The binder covers a mostly helical surface, rich in acidic side chains, toward the C-terminal end of a DUF4351 domain-containing protein from Nostocales.

Target sequence: MRESVIYQDIQQEKALSIVIRQLRRKVGTVPPAQLLKIQALDSTQLDDLAEALLDFSDLTDLEAWLAQNQS

The starting design is an antibody Fv: VH: QVQLVQSGAEVKKPGASVKVSCKAFGYTFTIKNIHWVRQAPGQGLEWVGWIYPDSGLTRYAQKFQGRVTMTRDTSISTAYMELSRLRSDDTAVYYCARQNNLDHGAALDYWGQGTMVTVSS VL: DIQMTQSPSSVSASVGDRVTIACQASQSIRDKLNWYQQRPGKAPQLLIYKASNLQSGVPSRFSGSGSGTDFTLTINSLQPEDFATYYCQQSKSTRYTFGGGTKLEIK

Computed backbone of the complex, before any changes:
């Protein structure tokens, strides 16, 4: 149980790192306030963002996605 | 207990503007998007856009870009939709609806009663 | 924008019948598909969120299925209050779209 939670945290951190790298390529520098919101996403939400970012053109697309995809 | 209450029916001439209000009750207004959806007589539902009340961020359907403005007043838990340069095919019932969280499909879970806007010469 | 196509546009059925309504997306929306019921003269009401989850208060005779591009709303044992228009709607995009609607009429 405890080891499973640590494993999931490591997988989340790796996924987050990849998503942030891809976001920077798509929309440029991500402001700290939005980075905090992305870091708070669960694994399902992060997977959804990873797919959605493929269609992003600029930072306003990320802002809109975060506003729509609140938990 | 959640309720959205809209302003009353409007009759406008072509070229005018209309501003419809949607007052929210029973939840924290700032944390959930408010959508606007219209329905012309005998027609289906057409999405107009949404506003995120906390920041005022908006997203509009492309056909309304440049004619619609969505705003809010958080002090009275009220969202607004303004549609300018009205024409006869803007005649419709305009609904506001609350967006639920992503874990509930970001679905429109509560709707206002609708506001009839009639555009006639 | 993601196009949502409903079929049929109308269906006639009797109380007690089983009815299915189809909705197709122009691209994968995974499970981000919601269903609404609209009775004549009333605002729409949420029935099903995320393809298959019943909204609170919705009778169990309603069910939803599908993922990706193809989705189905099923009504088992139709009741008189079920004669209405049904809409699917995708929430994958930050710009929502609705299907054209399916009017369910009493035979």
């Amino acid at each position: 149980m405890r080891e499973s939670v640590i494993y999931q945290d490591i997988q989340q951190e790796k996924a987050l790192s990849i998503v942030i790298r891809q976001l920077r390529r798509k929309v440029g520098t991500v402001p700290p306030a939005q980075l905090l919101k992305i870091q708070a996403l669960d694994s399902t939400q992060l997977d959804d963002l990873a797919e959605a970012l493929l269609d992003f053109s600029d930072l306003t697309d990320l802002e809109a996605w975060l506003a729509q995809n609140q938990s | 207990q959640v309720q959205l209450v809209q302003s009353g029916a409007e009759v406008k001439k072509p070229g005018a503007s209309v501003k419809v209000s949607c007052k929210a009750f029973g939840y924290t207004f700032t944390i959930k998007n408010i959508h606007w959806v219209r329905q012309a007589p005998g027609q289906g539902l057409e999405w107009v856009g949404w506003i995120y009340p906390d920041s005022g961020l908006t997203r509009y359907a492309q056909k309304f870009q440049g004619r619609v403005t969505m705003t809010r007043d958080t002090s009275i838990s009220t969202a607004y939709m303004e549609l300018s340069r009205l024409r006869s095919d803007d005649t419709a019932v305009y609904y506001c609806a609350r967006q639920n969280n992503l874990d509930h499909g970001a679905a429109l879970d509560y709707w206002g009663q609708g506001t009839m806007v009639t555009v006639s010469s | 924008d993601i196009q949502m196509t409903q079929s049929p546009s109308s269906v006639s059925a009797s109380v007690g019948d089983r009815v299915t309504i189809a909705c197709q997306a122009s691209q994968s929306i995974r499970d981000k598909l919601n269903w609404y019921q609209q009775r004549p003269g009333k605002a729409p009401q949420l029935l099903i969120y995320k393809a298959s989850n019943l909204q609170s208060g919705v009778p169990s005779r309603f069910s939803g299925s599908g993922s990706g591009t193809d989705f189905t709303l099923t009504i088992n044992s139709l009741q008189p209050e079920d004669f209405a228009t049904y809409y699917c709607q995708q929430s994958k995009s930050t710009r929502y779209t609705f299907g054209g609607g399916t009017k369910l009429e009493i035979k």

Numbering runs sequentially along each chain and follows no antibody scheme. Binder residues are marked VH or VL, and unmarked residues belong to the target. Every structure and outcome here is a computed view of the interface, with no laboratory measurement behind it.

## Candidate 1

Q: What happens when the starting design takes VH A106P in CDR-H3 and VL K92R in CDR-L3?

A: The modelled interface improves, and this becomes the running best. VL Arg92 keeps the lysine's salt bridge to Glu51, and also reaches Asp55 and the Glu51 backbone. VH Pro106, like the alanine, only grazes the target, but its loop changes partners: VH Leu102 loses its contacts, VH His104 engages Asp42 and Thr44, and VH Asn101 hydrogen-bonds to the Gln68 backbone. Either substitution could contribute.

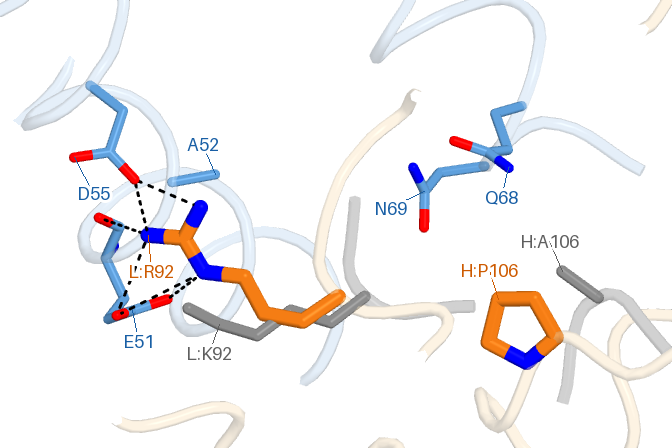
VL K92R and VH A106P near Glu51, Asp55, Gln68 and Asn69, with old side chains gray, new ones orange and target residues blue. Each close-up shows one of several predicted models, with close polar atoms joined by dashes; some don't hold up in repeat predictions, and the text doesn't count them.

## Candidate 2

Q: How does VH T28I, in CDR-H1, compare with the running best?

A: It ranks about the same and is not kept. Neither threonine nor isoleucine makes lasting contact with the target, which probably explains the indifference.

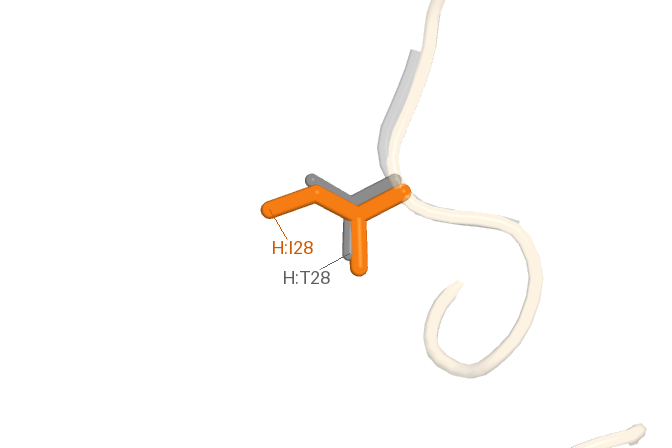
VH T28I, with no target residue near enough to draw.

## Candidate 3

Q: VL R30Y puts an aromatic ring in CDR-L1. What follows?

A: Predicted affinity falls. VL Arg30 forms a salt bridge with Asp48, hydrogen-bonds to the Asp47 backbone and rests against Glu51. Tyrosine keeps only the packing, and VL Arg92 also loses its salt bridge to Glu51. This acidic patch seems to prefer a positive charge.

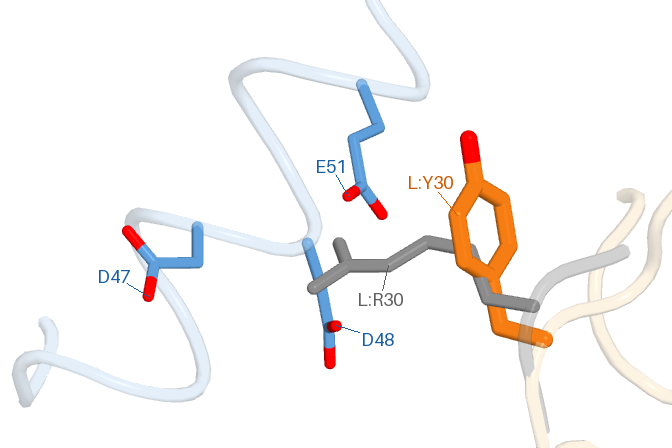
VL R30Y beside Asp47, Asp48 and Glu51.

## Candidate 4

Q: What do VL S93R and VL Y96F do together in CDR-L3?

A: The candidate ranks lower. VL Arg93 gains a salt bridge to Asp55, where serine merely brushed Gln68. VL Phe96, however, lacks the hydroxyl that bonded to Gln68 and loses the packing there too, while VL Arg30 and VL Arg92 give up hydrogen bonds to the target backbone. The losses may outweigh the new charge pair, though neither substitution is tested alone.

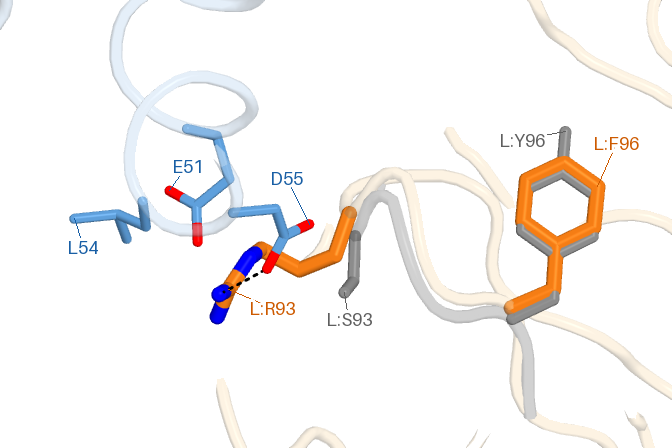
VL S93R and VL Y96F with Glu51, Leu54 and Asp55, the old binder laid onto the new pose.

## Candidate 5

Q: VL R92K restores the original lysine in CDR-L3. What is the effect?

A: The predicted effect is negative, so arginine stays. Lysine pairs with Asp55 but lets go of Glu51, whereas arginine's broad guanidinium group spans both. This suggests that VL K92R contributes to the gain in candidate 1.

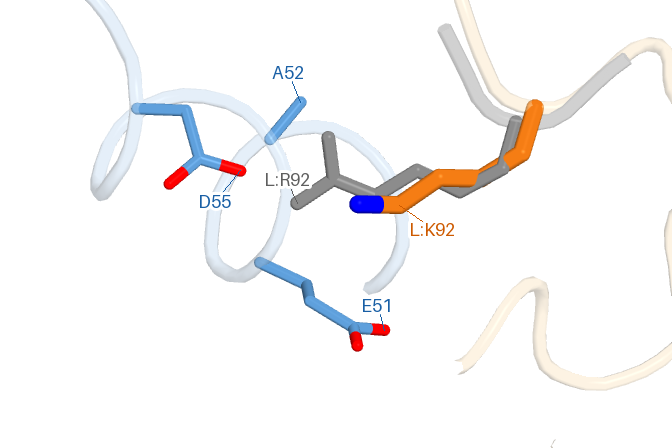
VL R92K beside Glu51, Ala52 and Asp55.

## Candidate 6

Q: How does the design fare with VL R30N in CDR-L1 and VL T94D in CDR-L3?

A: The modelled interface deteriorates. VL Asn30 hydrogen-bonds to Glu51 but abandons Asp47 and Asp48. VL Thr94 nestles against Ala64, Trp65 and Gln68; aspartate keeps only Ala64 and brings its negative charge close to Asp61. Both substitutions make the binder more negative against an acidic surface, a plausible shared cause.

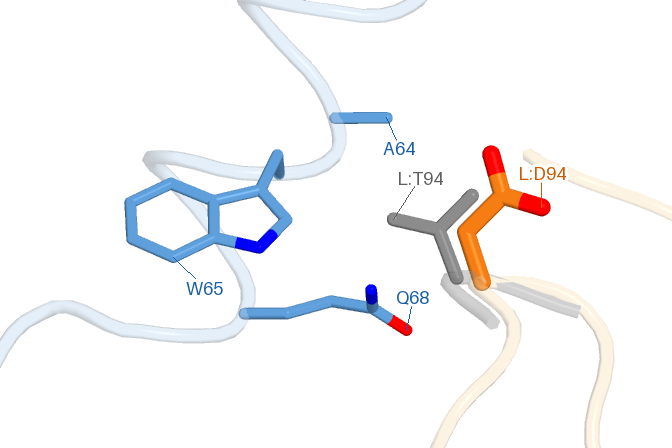
VL T94D with Ala64, Trp65 and Gln68.

## Candidate 7

Q: What if VL R92V places a short, nonpolar side chain in CDR-L3?

A: Predicted affinity is essentially unchanged, and the running best keeps arginine. Valine loses the links to Glu51 and Asp55 and makes no stable contact of its own. The contacts do not explain why valine is tolerated when lysine is not, so these salt bridges cannot be called essential.

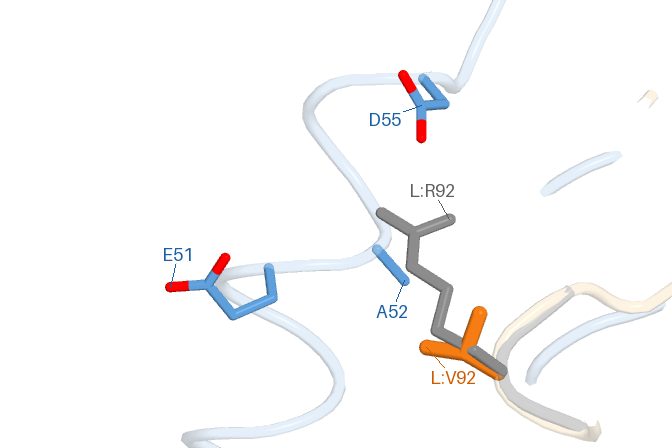
VL R92V near Glu51, Ala52 and Asp55.

## Candidate 8

Q: VH H104G in CDR-H3 and VL T94S in CDR-L3 both shrink a residue. With what result?

A: The candidate ranks far lower. VH His104 hydrogen-bonds to Asp42 and lies against it, Thr44 and Gln45, all of which glycine gives up. VL Ser94, lacking threonine's methyl group, only skims Ala64 and Gln68. Lost packing is a likely cause, but each site's share is unknown.

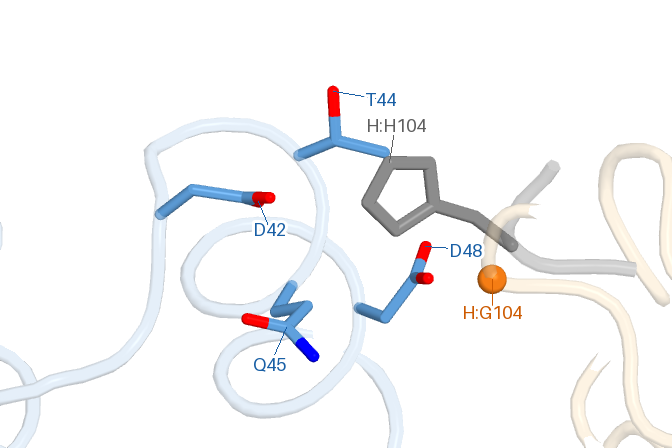
VH H104G with Asp42, Thr44, Gln45 and Asp48.

## Candidate 9

Q: Where does VL K32N, in CDR-L1, leave the design?

A: It is predicted to weaken binding. The lysine's salt bridge to Asp48 disappears, and the shorter, neutral asparagine finds no partner. VL Arg92 picks up Asp48 as neighboring contacts rearrange, but apparently cannot make up the loss.

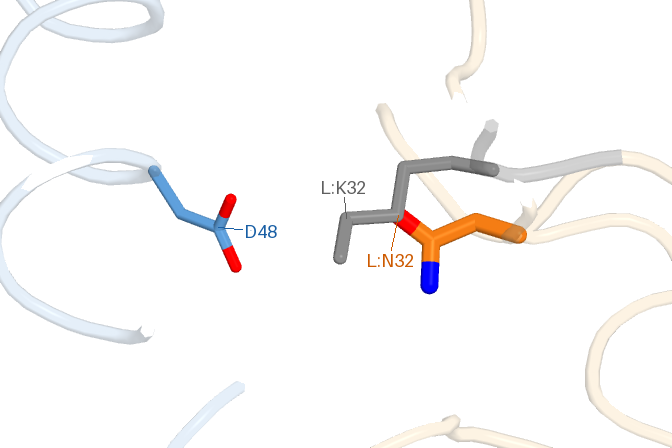
VL K32N beside Asp48.

## Candidate 10

Q: What comes of VL T94F, on its own in CDR-L3?

A: Predicted affinity falls sharply. Despite its size, phenylalanine makes only glancing contact with Asp61, Ala64 and Gln68, and threonine's close fit against Ala64, Trp65 and Gln68 is gone. The site probably suits a compact side chain and cannot seat a ring.

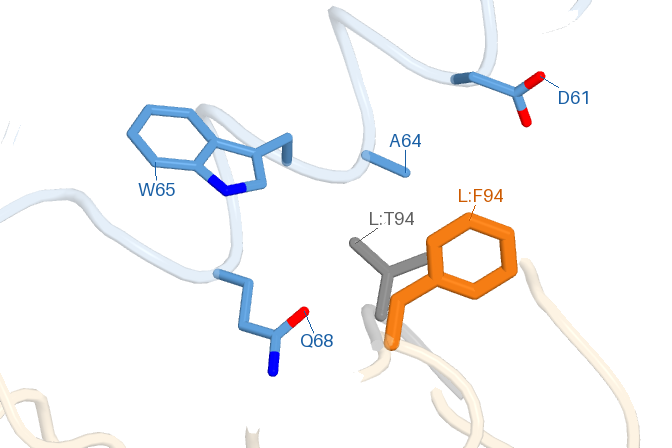
VL T94F with Asp61, Ala64, Trp65 and Gln68.

## Candidate 11

Q: How does the interface respond to VL R30H in CDR-L1?

A: In the model, it deteriorates. Histidine touches and hydrogen-bonds to Glu51 but loses Asp47 and Asp48, and the bond from VL Tyr96 to Gln68 also goes. Mostly neutral, histidine resembles tyrosine and asparagine in missing Asp48, which points to arginine's charge and reach as the useful features.

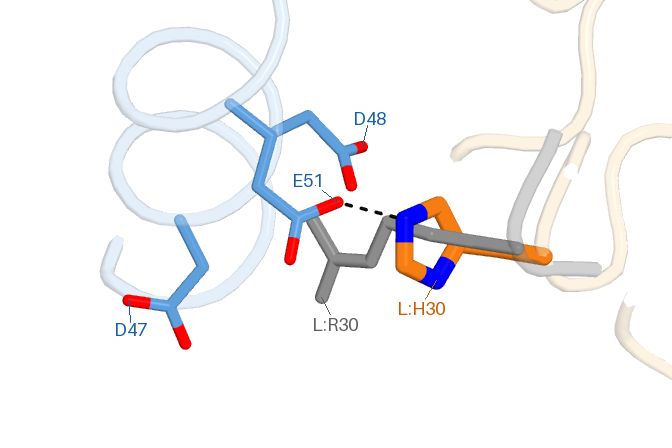
VL R30H beside Asp47, Asp48 and Glu51.

## Candidate 12

Q: What is the combined effect of VH Y52F in CDR-H2 and VL Q27T in CDR-L1?

A: The predicted effect is neutral, and neither is carried forward. VH Phe52 still rests on Ala67 and adds Gln70, while VL Thr27 loses the glutamine's hydrogen bond to Asp55. Either both changes matter little or they offset each other.

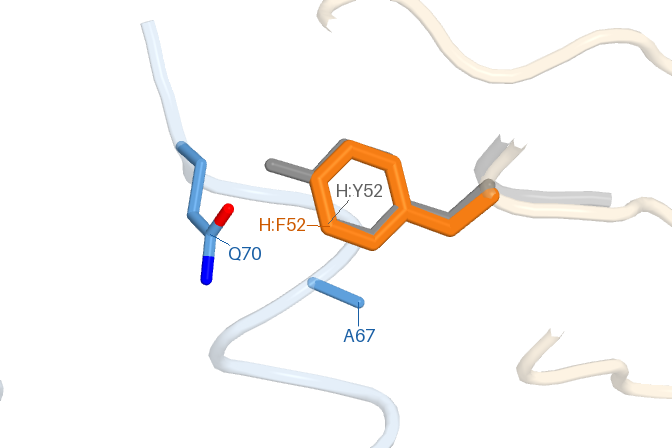
VH Y52F with Ala67 and Gln70.

## Candidate 13

Q: VH Y52S and VH S55E both alter CDR-H2. How does the pair rank?

A: It ranks higher and becomes the running best. VH Glu55 forms a salt bridge with Lys37, where serine had no steady partner. VH Ser52 gives up most of the ring's contact with Ala67, but VH Asn33 now bonds to that residue's backbone and VH Trp50 settles against Gln68. The charge pair may help, as may the room left by the ring; this candidate cannot separate them.

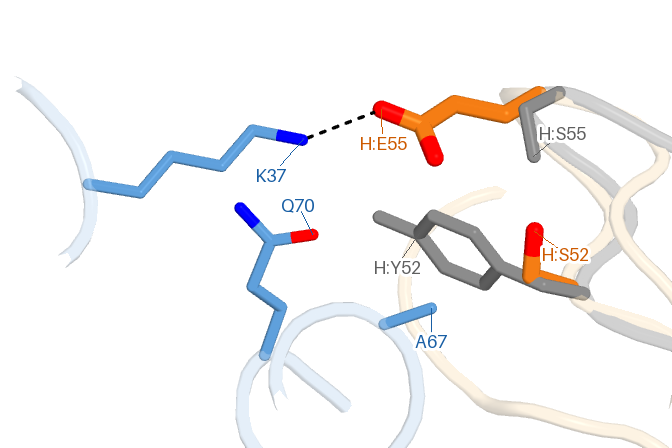
VH Y52S and VH S55E with Lys37, Ala67 and Gln70.

## Candidate 14

Q: What happens when VH Q99E turns an amide into an acid in CDR-H3?

A: Predicted affinity falls. VH Gln99 hydrogen-bonds to the Gln68 backbone, whereas glutamate engages the side chain. Meanwhile, VH Asn101 and VL Tyr96 lose their hold on Gln68. Glutamate cannot donate a hydrogen bond as glutamine does, which may unsettle this network.

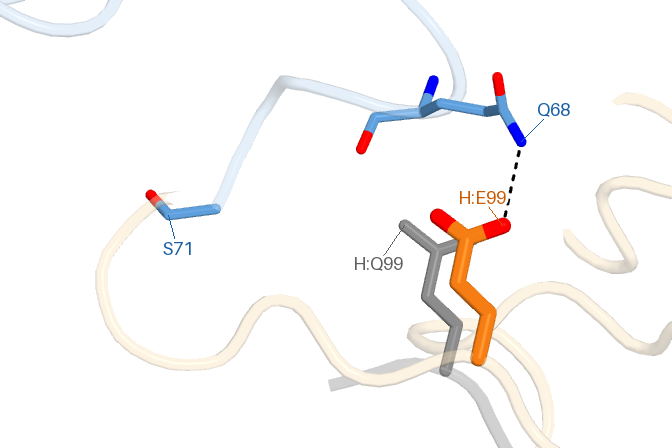
VH Q99E near Gln68 and Ser71.

## Candidate 15

Q: How do VH R59L in CDR-H2 and VH N101D in CDR-H3 play out?

A: The predicted effect is strongly negative. VH Leu59 loses arginine's salt bridge to Asp61 and most of its packing on Ala64. VH Asp101 loses asparagine's bond to the Gln68 backbone and scarcely reaches Ser71. Either loss could matter, as could the shift toward negative charge.

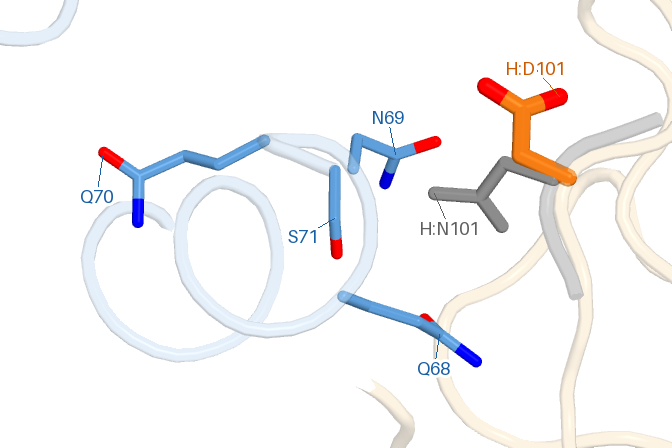
VH N101D with Gln68, Asn69, Gln70 and Ser71.

## Candidate 16

Q: VL Y96W enlarges an aromatic side chain in CDR-L3. What does that do?

A: It is predicted to strengthen binding and is kept. Like tyrosine, tryptophan both packs against Gln68 and hydrogen-bonds to it, which phenylalanine in candidate 4 does not. VH Trp50 trades its packing on Gln68 for a hydrogen bond, the VL Ser91 backbone bonds there too, and VL Arg30 gains a salt bridge to Asp47. The larger ring may seat its neighbors better while still supplying a donor.

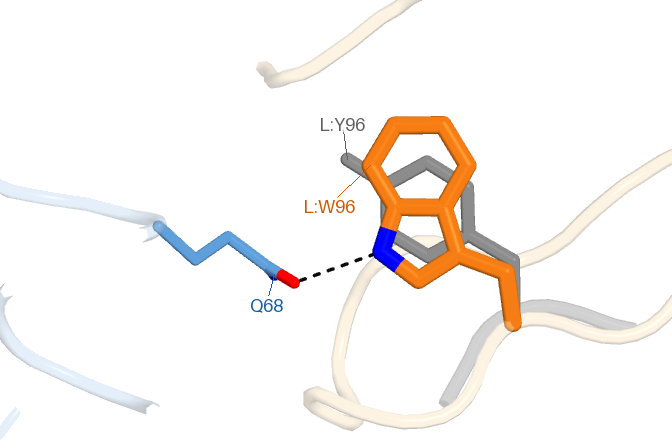
VL Y96W beside Gln68.

## What this target wants

Candidate 16 is the overall best. It carries VH Y52S, S55E and A106P with VL K92R and Y96W, ranks far higher than the start, and has a confidently predicted interface.

Its sequence: VH: QVQLVQSGAEVKKPGASVKVSCKAFGYTFTIKNIHWVRQAPGQGLEWVGWISPDEGLTRYAQKFQGRVTMTRDTSISTAYMELSRLRSDDTAVYYCARQNNLDHGPALDYWGQGTMVTVSS VL: DIQMTQSPSSVSASVGDRVTIACQASQSIRDKLNWYQQRPGKAPQLLIYKASNLQSGVPSRFSGSGSGTDFTLTINSLQPEDFATYYCQQSRSTRWTFGGGTKLEIK

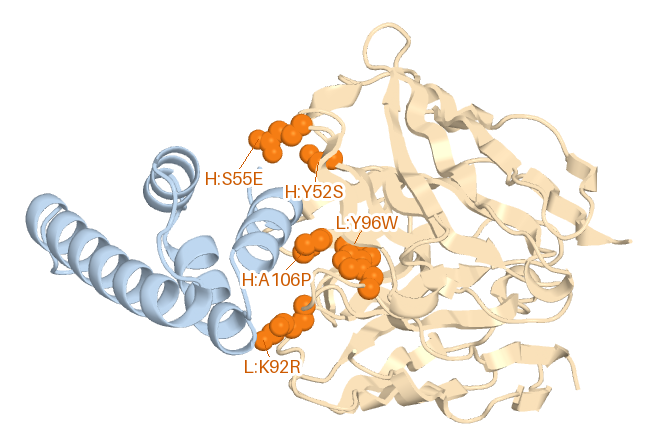
The whole final complex, with the target pale blue, the binder pale orange and side chains that differ from the start as orange spheres.

The predictions favor long, positive side chains facing Asp47, Asp48 and Glu51, most clearly VL Arg30 and VL Lys32. At VL position 92, arginine outranks lysine, though valine does about as well. VH Arg59 opposite Asp61 and VH Glu55 opposite Lys37 extend the charge matching, and VH His104 covers Asp42, Thr44 and Gln45, but the evidence for these comes only from paired substitutions.

Gln68 is the hub of the modelled hydrogen bonds. The favored arrangement has neutral amides, VH Gln99 and VH Asn101, at its backbone, and an aromatic donor at VL position 96, preferably tryptophan, at its side chain. Compact VL Thr94 fits alongside, against Ala64 and Trp65.

The predictions argue against removing the positive charges of CDR-L1, putting a bulky ring at VL position 94, or adding acids near Asp61 or within the network around Gln68.